Nanobody substitutions against a Streptomyces Uma2 family endonuclease

Target, a Uma2 family endonuclease from Streptomyces: MTVMTDRPHMLTEEFEELAFAARNRMEGLQLEFIDGKLRSRALGDGSHGMIVQWLTRICMQHDPELWLHPGRGLKVQAGRDGRAIPNASLAHSGAFAGHGEWSDPDPVLMAVEVTSWNSDTDRRHHQEKPRVYAESGIPVYLVIDRAKFEVSVHSEPAGQRYECVRTVSYGRDVHLPDPVGITLRTEVLKDWVR

Starting nanobody binder, numbered sequentially along the chain: QVQLVESGGRLVQTGGSLRLSCAASGDTFIIYEMGWFRQAPGKEREFVAAILIYSASKYYADSVAGRFTISRDNAKNTVALQMNSLKPEDTAIYYCAAATIPIDDDELDYWGQGTQVTVSS

A model of the two together, with the target as the first chain:
């Protein structure tokens, strides 16, 4: 809760200036802005990075022009007033060429969140982020939940939610529906449960 | 760890002017907003003015708009409140406050001890 609860909330452009300064001054600290609220993101650990690279390989093997772009800032929600940074965004190569720090989400086929080992951000990834990405029209939202050892696939965005959610335990296959069209074999995730 | 120290509160006459100052120390690099609140005896604390550090946007309560000006001095972690055309209803303890960038979803706000402003007839 901020000290300034009785004043107007920060404007999106004021947030963007803060986020730029934070990245420059605080060793790449990444900030998000959802529902007028400022949020920080910690950098991932080694297993987080390995999971992102594993997904990158799978997507490129399926289609060489399908790139998993790490850490893209996106203009989110229906009014595009939010700012979110998915751990990765699946889009065609070149989709973000020439873009600044915050991109329109239209080219994004799938947003990916890999949870941290602790559960400090668990509510964010399973409650807030699905709403935010569905409102943005992102067709698929993939959550790799390292605390629960589960993979959740959200699809068919309609307003503030995804109408389809499928969750499997690590080791089970799960389908990423169109426009992604990939079946994930998740057994390897068991090797990175730290 | 942020510490805030206010100064400048005193007794002034109606119609007079007064300048309050607030200096921040400690982990000041995480401060993104500083401002002023006030509390009169028997009343709830109310917002007075704020400045966003990076955009320099300024905000004022309706009751003080046009009479008070918040500014940031050349020292990047010091803010001032210039209060003009003071009225008896401006009598209050004025608190400096700072909002900090949340780390690991910990949103922490910091407050000074307050400085008394008294406006006499």
């Amino acid at each position: 809760m901020t000290v300034m609860t009785d004043r107007p909330h920060m404007l999106t452009e004021e947030f963007e200036e803060l986020a730029f300064a934070a990245r420059n001054r605080m060793e790449g600290l990444q900030l998000e802005f959802i529902d007028g609220k400022l949020r920080s993101r910690a950098l991932g650990d080694g297993s987080h990075g390995m999971i992102v690279q594993w997904l990158t390989r799978i997507c490129m093997q399926h289609d060489p022009e399908l790139w998993l772009h790490p850490g893209r800032g996106l203009k989110v929600q229906a009014g595009r007033d939010g700012r979110a940074i998915p751990n990765a965004s699946l889009a065609h190569s070149g989709a973000f060429a020439g873009h600044g720090e915050w991109s329109d989400p239209d080219p994004v086929l799938m947003a990916v969140e890999v949870t941290s080992w602790n559960s400090d951000t668990d509510r964010r990834h399973h409650q807030e982020k699905p709403r935010v990405y569905a409102e943005s029209g992102i067709p698929v939202y993939l959550v790799i939940d390292r605390a629960k050892f589960e993979v959740s696939v959200h699809s068919e965005p309609a307003g503030q939610r995804y109408e389809c959610v499928r969750t499997v335990s690590y080791g089970r296959d799960v389908h990423l529906p169109d426009p992604v069209g990939i079946t994930l074999r998740t057994e390897v995730l068991k090797d990175w449960v730290r | 760890q942020v510490q805030l120290v206010e100064s400048g509160g005193r007794l002034v006459q109606t119609g007079g002017s007064l300048r309050l100052s607030c200096a921040a120390s400690g982990d000041t690099f995480i401060i993104y907003e500083m401002g002023w609140f006030r509390q009169a005896p028997g009343k709830e604390r109310e917002f007075v003015a704020a400045i966003l550090i990076y955009s320099a946007s300024k905000y004022y309560a309706d009751s003080v708009a046009g009479r008070f000006t918040i500014s940031r001095d050349n020292a990047k972690n010091t803010v001032a409140l210039q209060m003009n055309s003071l009225k008896p209803e401006d009598t209050a303890i004025y608190y400096c406050a700072a909002a900090t960038i949340p780390i690991d979803d910990d949103e922490l706000d910091y407050w000074g001890q307050g400085t008394q402003v008294t406006v006499s007839s």

All structures and effects on binding are computed predictions, untested by experiment.

1. A97Y+P102Y changes the binder's CDR3, where A97 touches target V3, and P102 lies against target L38 and makes a backbone hydrogen bond to target S40. Predicted affinity increases over the starting design. The binder shifts, bringing its Y97 and F37 against target R7, while Y102 keeps the S40 bond. Aromatic rings suit arginine's flat guanidinium group, which may explain the gain, though neither substitution is tested alone. Both enter the baseline, the best design so far, on which mutants are built until one improves on it.

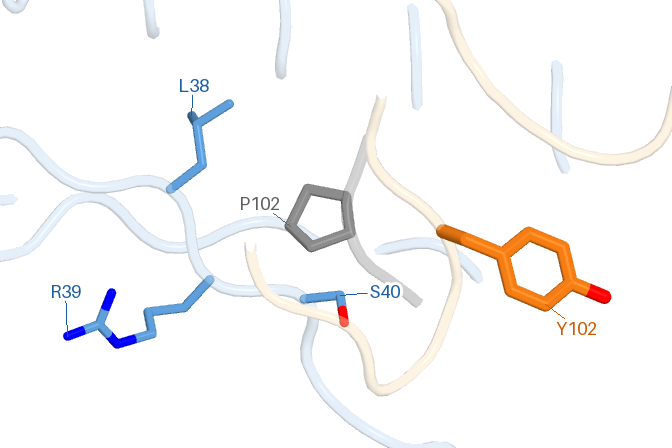
P102Y near target L38, R39 and S40, with the old side chain gray, the new one orange and target residues blue. Dashes in these pictures mark polar contacts in a single prediction; the description keeps to bonds found in a majority of the models.

2. Y97A+E107P replaces the ring against target R7 and a CDR3 glutamate that hydrogen bonds to the backbone of target L38. Once both are made, the modeled interaction is severely undermined. A97 only grazes target M4, P107 finds no steady partner, and binder F37 leaves R7 as the pose shifts. Losing aromatic cover over that arginine is the likely cost.

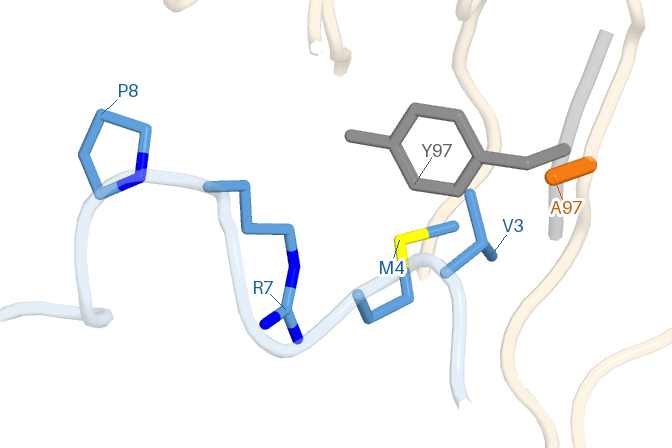
Y97A with target V3, M4, R7 and P8.

3. D104F+D106I exchanges two CDR3 aspartates for hydrophobic residues. D104 makes a backbone hydrogen bond to target S40, whereas D106 has no steady contact. The prediction is essentially no change from the baseline, which is retained. F104 only brushes S40, I106 remains unengaged, and binder Y102 loses its S40 bond. Neither carboxylate seems essential, and the added hydrophobic surface finds little to bury itself against.

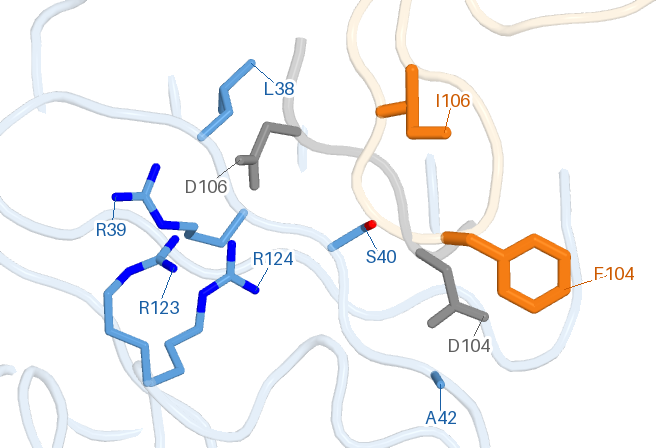
D104F+D106I with target L38, S40, A42 and R124.

4. D104N+D106G puts an amide and a glycine in place of the same aspartates, the first bonded to target S40 and the second free. Computed affinity roughly matches the baseline, and neither substitution is kept. Both new residues skim S40, while binder Y54 gains a hydrogen bond to target R25. Negative charge again appears dispensable at these positions.

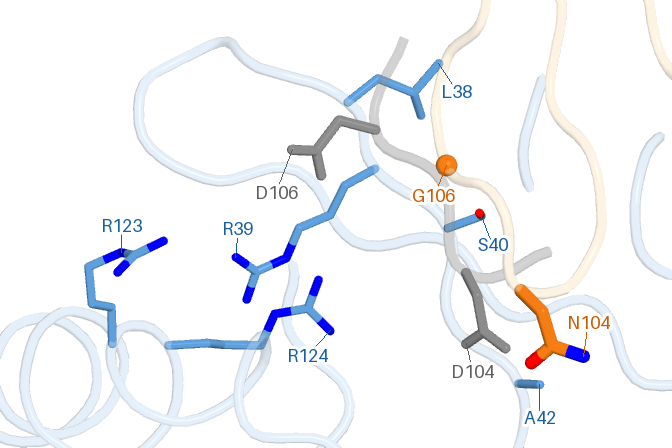
D104N+D106G with target S40, A42, R123 and R124.

5. Y32F+A50P alters CDR1 Y32, which rests on target M10, L18 and L38, and CDR2 A50, which touches target P8. With this pair, the predicted interaction is greatly weakened. Both new residues keep those partners, although binder I30, F47 and Y54 lose target A22, D6 and E17, respectively. Proline may strain the binder's backbone, or the tyrosine hydroxyl may matter, but the contacts do not settle the cause.

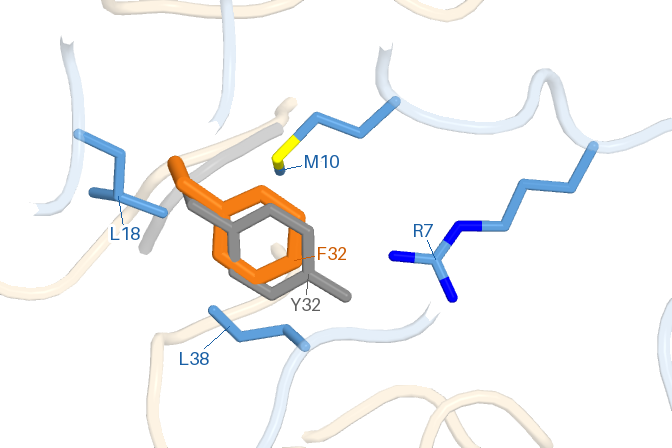
Y32F with target R7, M10, L18 and L38.

6. Y54F+S55G removes two hydroxyls from CDR2 where it faces a helical stretch of the target. Y54 touches target E17, L18 and A21, and S55 touches target E14 and E17. The mutant is a predicted regression from the baseline. F54 lies along target L18, A21, A22 and R25, but G55 has no lasting contact. Losing the serine beside the glutamates, or loosening the loop with glycine, could outweigh the ring's packing.

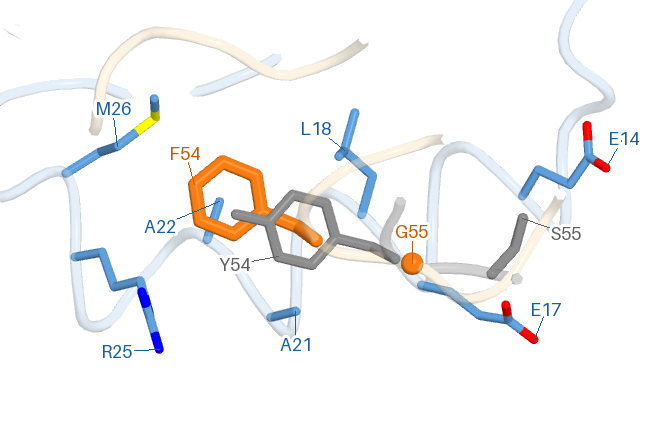
Y54F+S55G with target E14, E17, L18, A21, A22 and R25.

7. S55G+Y97A trims the serine beside target E14 and E17 and the tyrosine against target R7. Expected affinity falls far below the baseline. In a shifted pose, G55 scarcely reaches E17, A97 has no steady partner, and binder A50 leaves target P8. Each substitution has already appeared in a poorer mutant, so both may contribute.

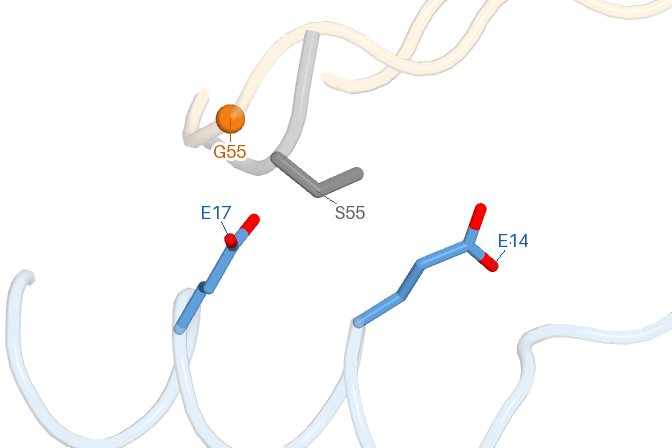
S55G with target E14 and E17.

8. F29L+D109F changes CDR1 F29, in light contact with target M26, and CDR3 D109, which forms a salt bridge with target R7. Together they undermine the modeled interaction. L29 remains peripheral, near target R25 and M26, while F109 lies against target M4 and R7. Binder E107 gains a salt bridge to R7, but binder F37 loses contact with it. The arginine may be better served by an acid at 109 than by another ring.

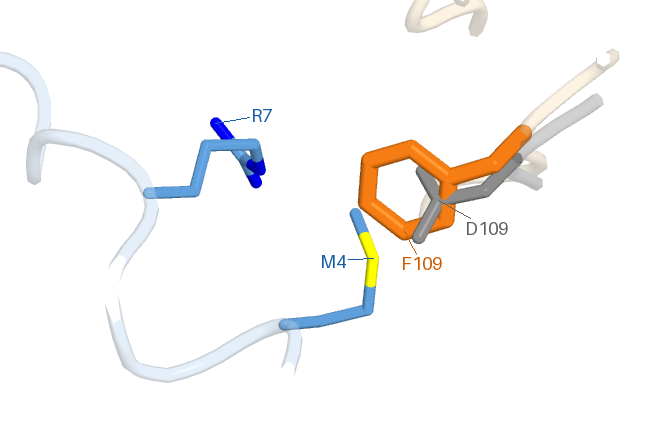
D109F with target M4 and R7.

9. Y32F+I103L makes conservative changes to the ring on target M10, L18 and L38 and to a CDR3 isoleucine that brushes target L29 and S40. Predicted binding is a step down from the baseline. F32 keeps the ring's partners, while L103 has no stable contact. Both mutants containing Y32F fare worse, which suggests a role for the hydroxyl, though the contacts reveal none and isoleucine's branching may also matter.

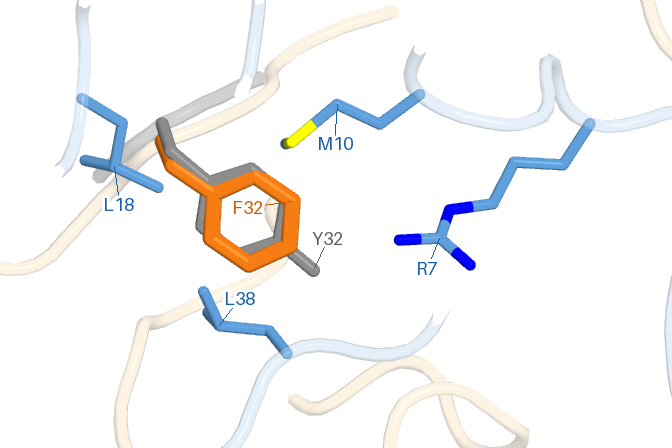
Y32F beside target M10, L18 and L38.

10. S55R+D105L replaces the serine against target E14 and E17 and a CDR3 aspartate with a backbone hydrogen bond to target S40. Computed affinity decreases sharply. R55 reaches target E13, E14 and E17, forming a salt bridge with the last, and L105 keeps the backbone bond. However, binder Y59 no longer rests against E14. Arginine may crowd its CDR2 neighbors despite its complementary charge, or leucine may suit position 105 poorly.

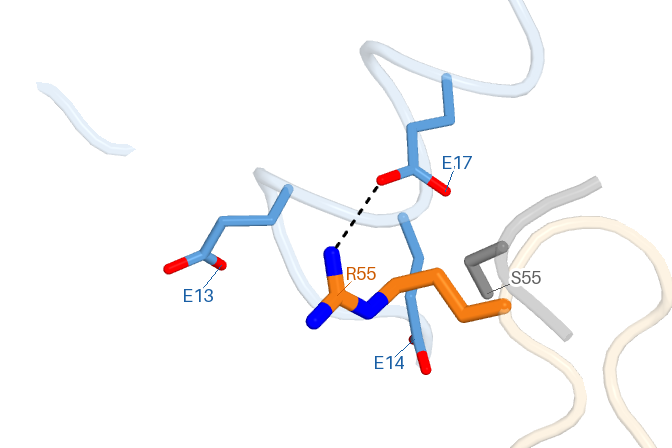
S55R with target E13, E14 and E17.

11. Y59I+Y97Q removes two binder rings: CDR2 Y59 touches target P8 and hydrogen bonds to target E14, and Y97 covers target R7. Once they are replaced, the interaction is predicted to be much weaker. I59 hardly reaches E14, Q97 holds no steady contact, and binder Y32 and A50 lose target M10 and P8, respectively. Neither replacement appears able to supply tyrosine's combination of a broad face and a polar tip.

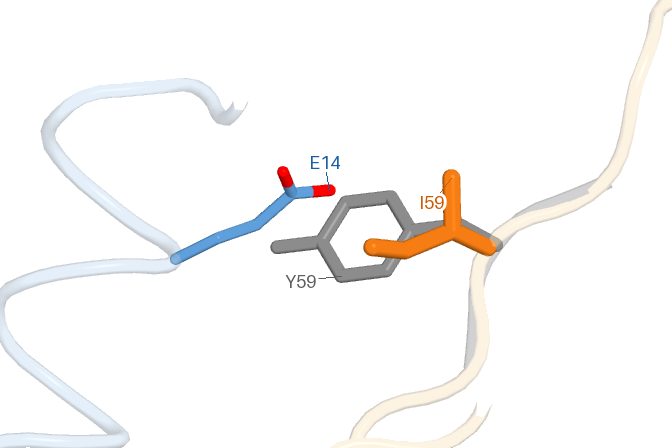
Y59I near target E14, with the old binder laid onto the new pose.

12. Y97A+I101L changes the tyrosine on target R7 and a CDR3 isoleucine seated against target L31, L38 and S40. The computed result is a large regression. The pose shifts, leaving A97 on target V3 and L101 on target M26 and L31, while binder F37 loses R7. Every Y97A mutant shows a shift and a steep decline, pointing to the missing ring without excluding a cost from I101L.

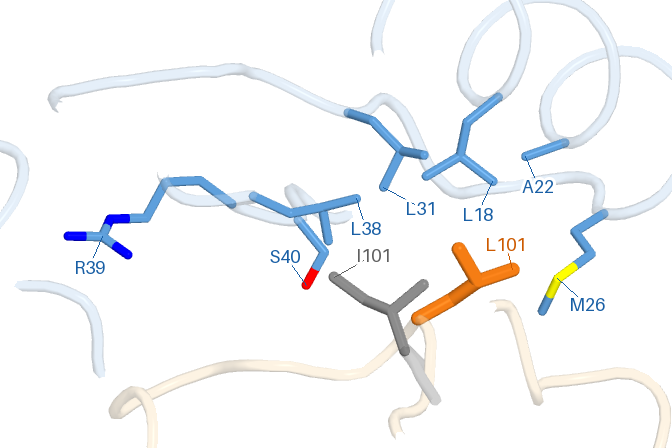
I101L with target M26, L31, L38 and S40.

13. Y59S+Y97E substitutes smaller polar residues for the tyrosine at target P8 and E14 and the one at target R7. Predicted affinity drops steeply relative to the baseline. E97 forms a salt bridge with R7, but the pose moves and S59 makes only glancing contact with E14. Serine is probably too short to keep the hydrogen bond, and the new charge pair evidently cannot offset the loss of both rings.

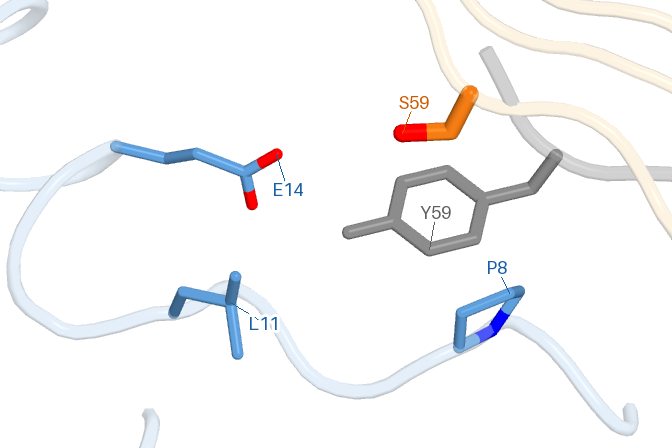
Y59S with target P8, L11 and E14.

14. I30G+Y97F removes a CDR1 side chain touching target A22, M26 and L29, along with the hydroxyl of the ring on target R7. With both changes, the modeled interaction is badly undermined. F97 still lies against R7, whereas G30 only grazes M26. Lost hydrophobic packing at position 30 is a plausible cause, although the hydroxyl at 97 may count too.

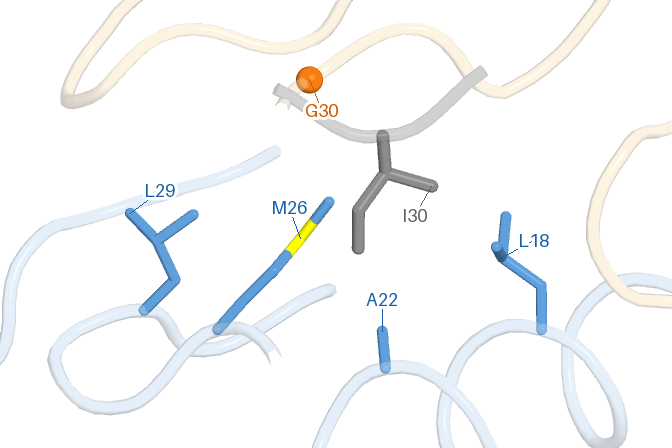
I30G with target L18, A22, M26 and L29.

15. Y54D+D104E replaces the ring along target E17, L18 and A21 and lengthens the aspartate bonded to target S40. This is a major predicted setback from the baseline. D54 sits close to the like-charged E17, and binder L52 and S55 lose target E14. E104 touches target A42 and hydrogen bonds to target S116. Since position 104 tolerates other residues, repulsion and lost packing at 54 are the likelier explanation.

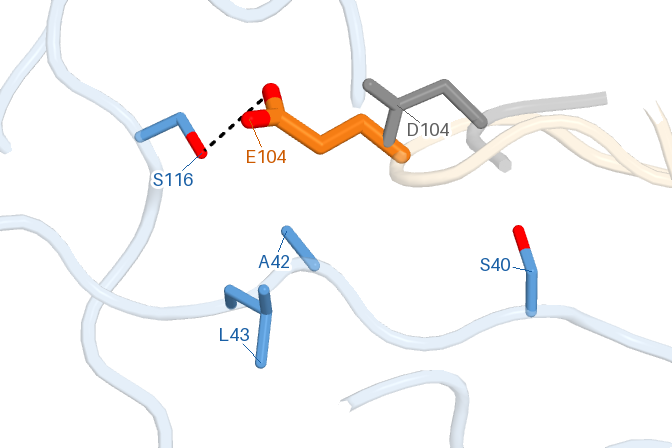
D104E with target S40, A42, L43 and S116.

16. D106N+E107P replaces adjacent CDR3 acids. D106 has no steady partner, and E107 hydrogen bonds to the backbone of target L38. Predicted affinity increases, and both substitutions join the baseline. N106 hydrogen bonds to target R124 and P107 rests against L38, while binder Y54 gains a hydrogen bond to target R25. Proline may stiffen the loop as the amide secures a polar contact, but their contributions cannot be separated. E107P also appears in mutant 2, which further implicates Y97A there.

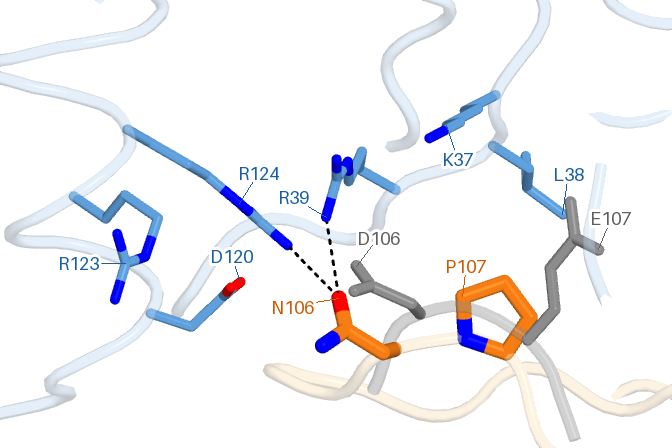
D106N+E107P with target L38, R39, R123 and R124.

17. Y97W+D109E enlarges two binder residues that meet target R7, Y97 through packing and D109 through a salt bridge. Once both are made, the expected interaction is far weaker than in the new baseline. W97 still touches R7, but E109 loses the salt bridge, and binder F37 and A50 lose target R7 and P8, respectively. The fit around this arginine seems to depend on size as well as chemistry.

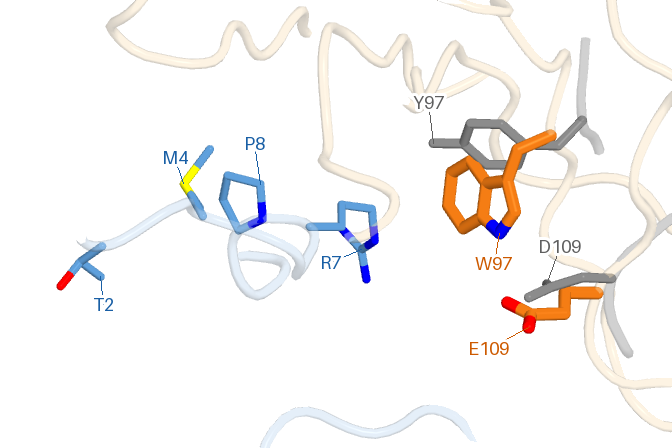
Y97W+D109E with target T2, M4, R7 and P8.

18. Y54R+Y97D puts charges in place of Y54, which lies along target L18, A21 and R25 and hydrogen bonds to R25, and Y97, which covers target R7. The prediction is a severe regression from the baseline. The binder cannot be placed reliably, so there are no new contacts to interpret. Loss of both aromatic surfaces, perhaps with repulsion between binder R54 and target R25, is only a tentative explanation.

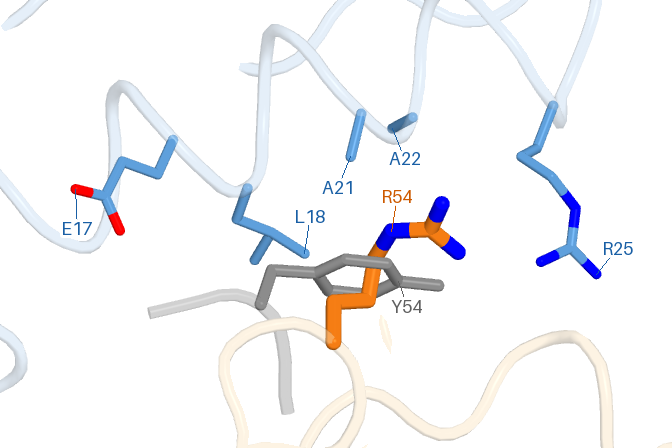
Y54R with target E17, L18, A21, A22 and R25.

The best design overall is mutant 16, which carries A97Y+P102Y+D106N+E107P, all in CDR3. It is predicted to bind far better than the starting nanobody, and its interface is modeled with confidence.

Final sequence: QVQLVESGGRLVQTGGSLRLSCAASGDTFIIYEMGWFRQAPGKEREFVAAILIYSASKYYADSVAGRFTISRDNAKNTVALQMNSLKPEDTAIYYCYAATIYIDDNPLDYWGQGTQVTVSS

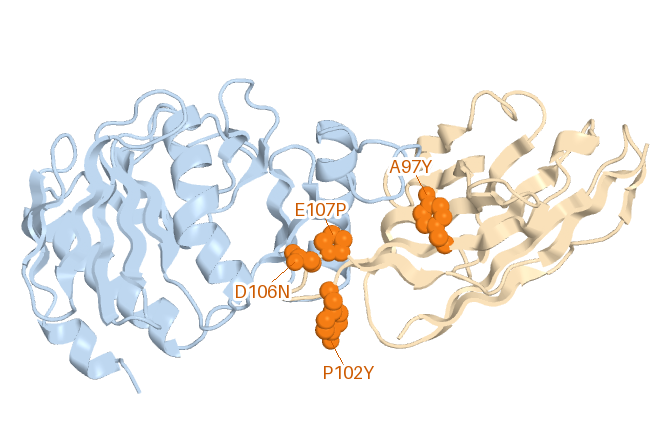
The final complex, with the target pale blue, the binder pale orange and side chains that differ from the start as orange spheres.

Because every mutant carries two substitutions, preferences at single positions are inferences. Around target R7 and P8, the predictions favor a close-fitting mix of rings and acids: binder Y97, F37 and F47 against the arginine, E33 and D109 pairing with its charge, and the small A50 beside the proline. At target E14 and E17 they favor neutral hydroxyl groups, supplied by binder S55, S57 and Y59. The target's hydrophobic surface is best met by binder Y32 on M10, L18 and L38, binder Y54 on L18 and A21, and binder I30 and I103 on M26 and L29.

Along the target strand from L38 to S40, the favored arrangement has binder I101 and P107 against L38 and backbone hydrogen bonds from binder Y102, D104 and D105 to S40, with N106 reaching target R124. Binder positions 104 and 106 look the most tolerant of change. The predictions argue against replacing the binder's tyrosines at 32, 54, 59 and 97, placing glycine at 30 or 55, putting an acid at 54 beside target E17, or giving up D109. They also give no support to trading an existing fit for a new salt bridge, as with binder R55 or E97.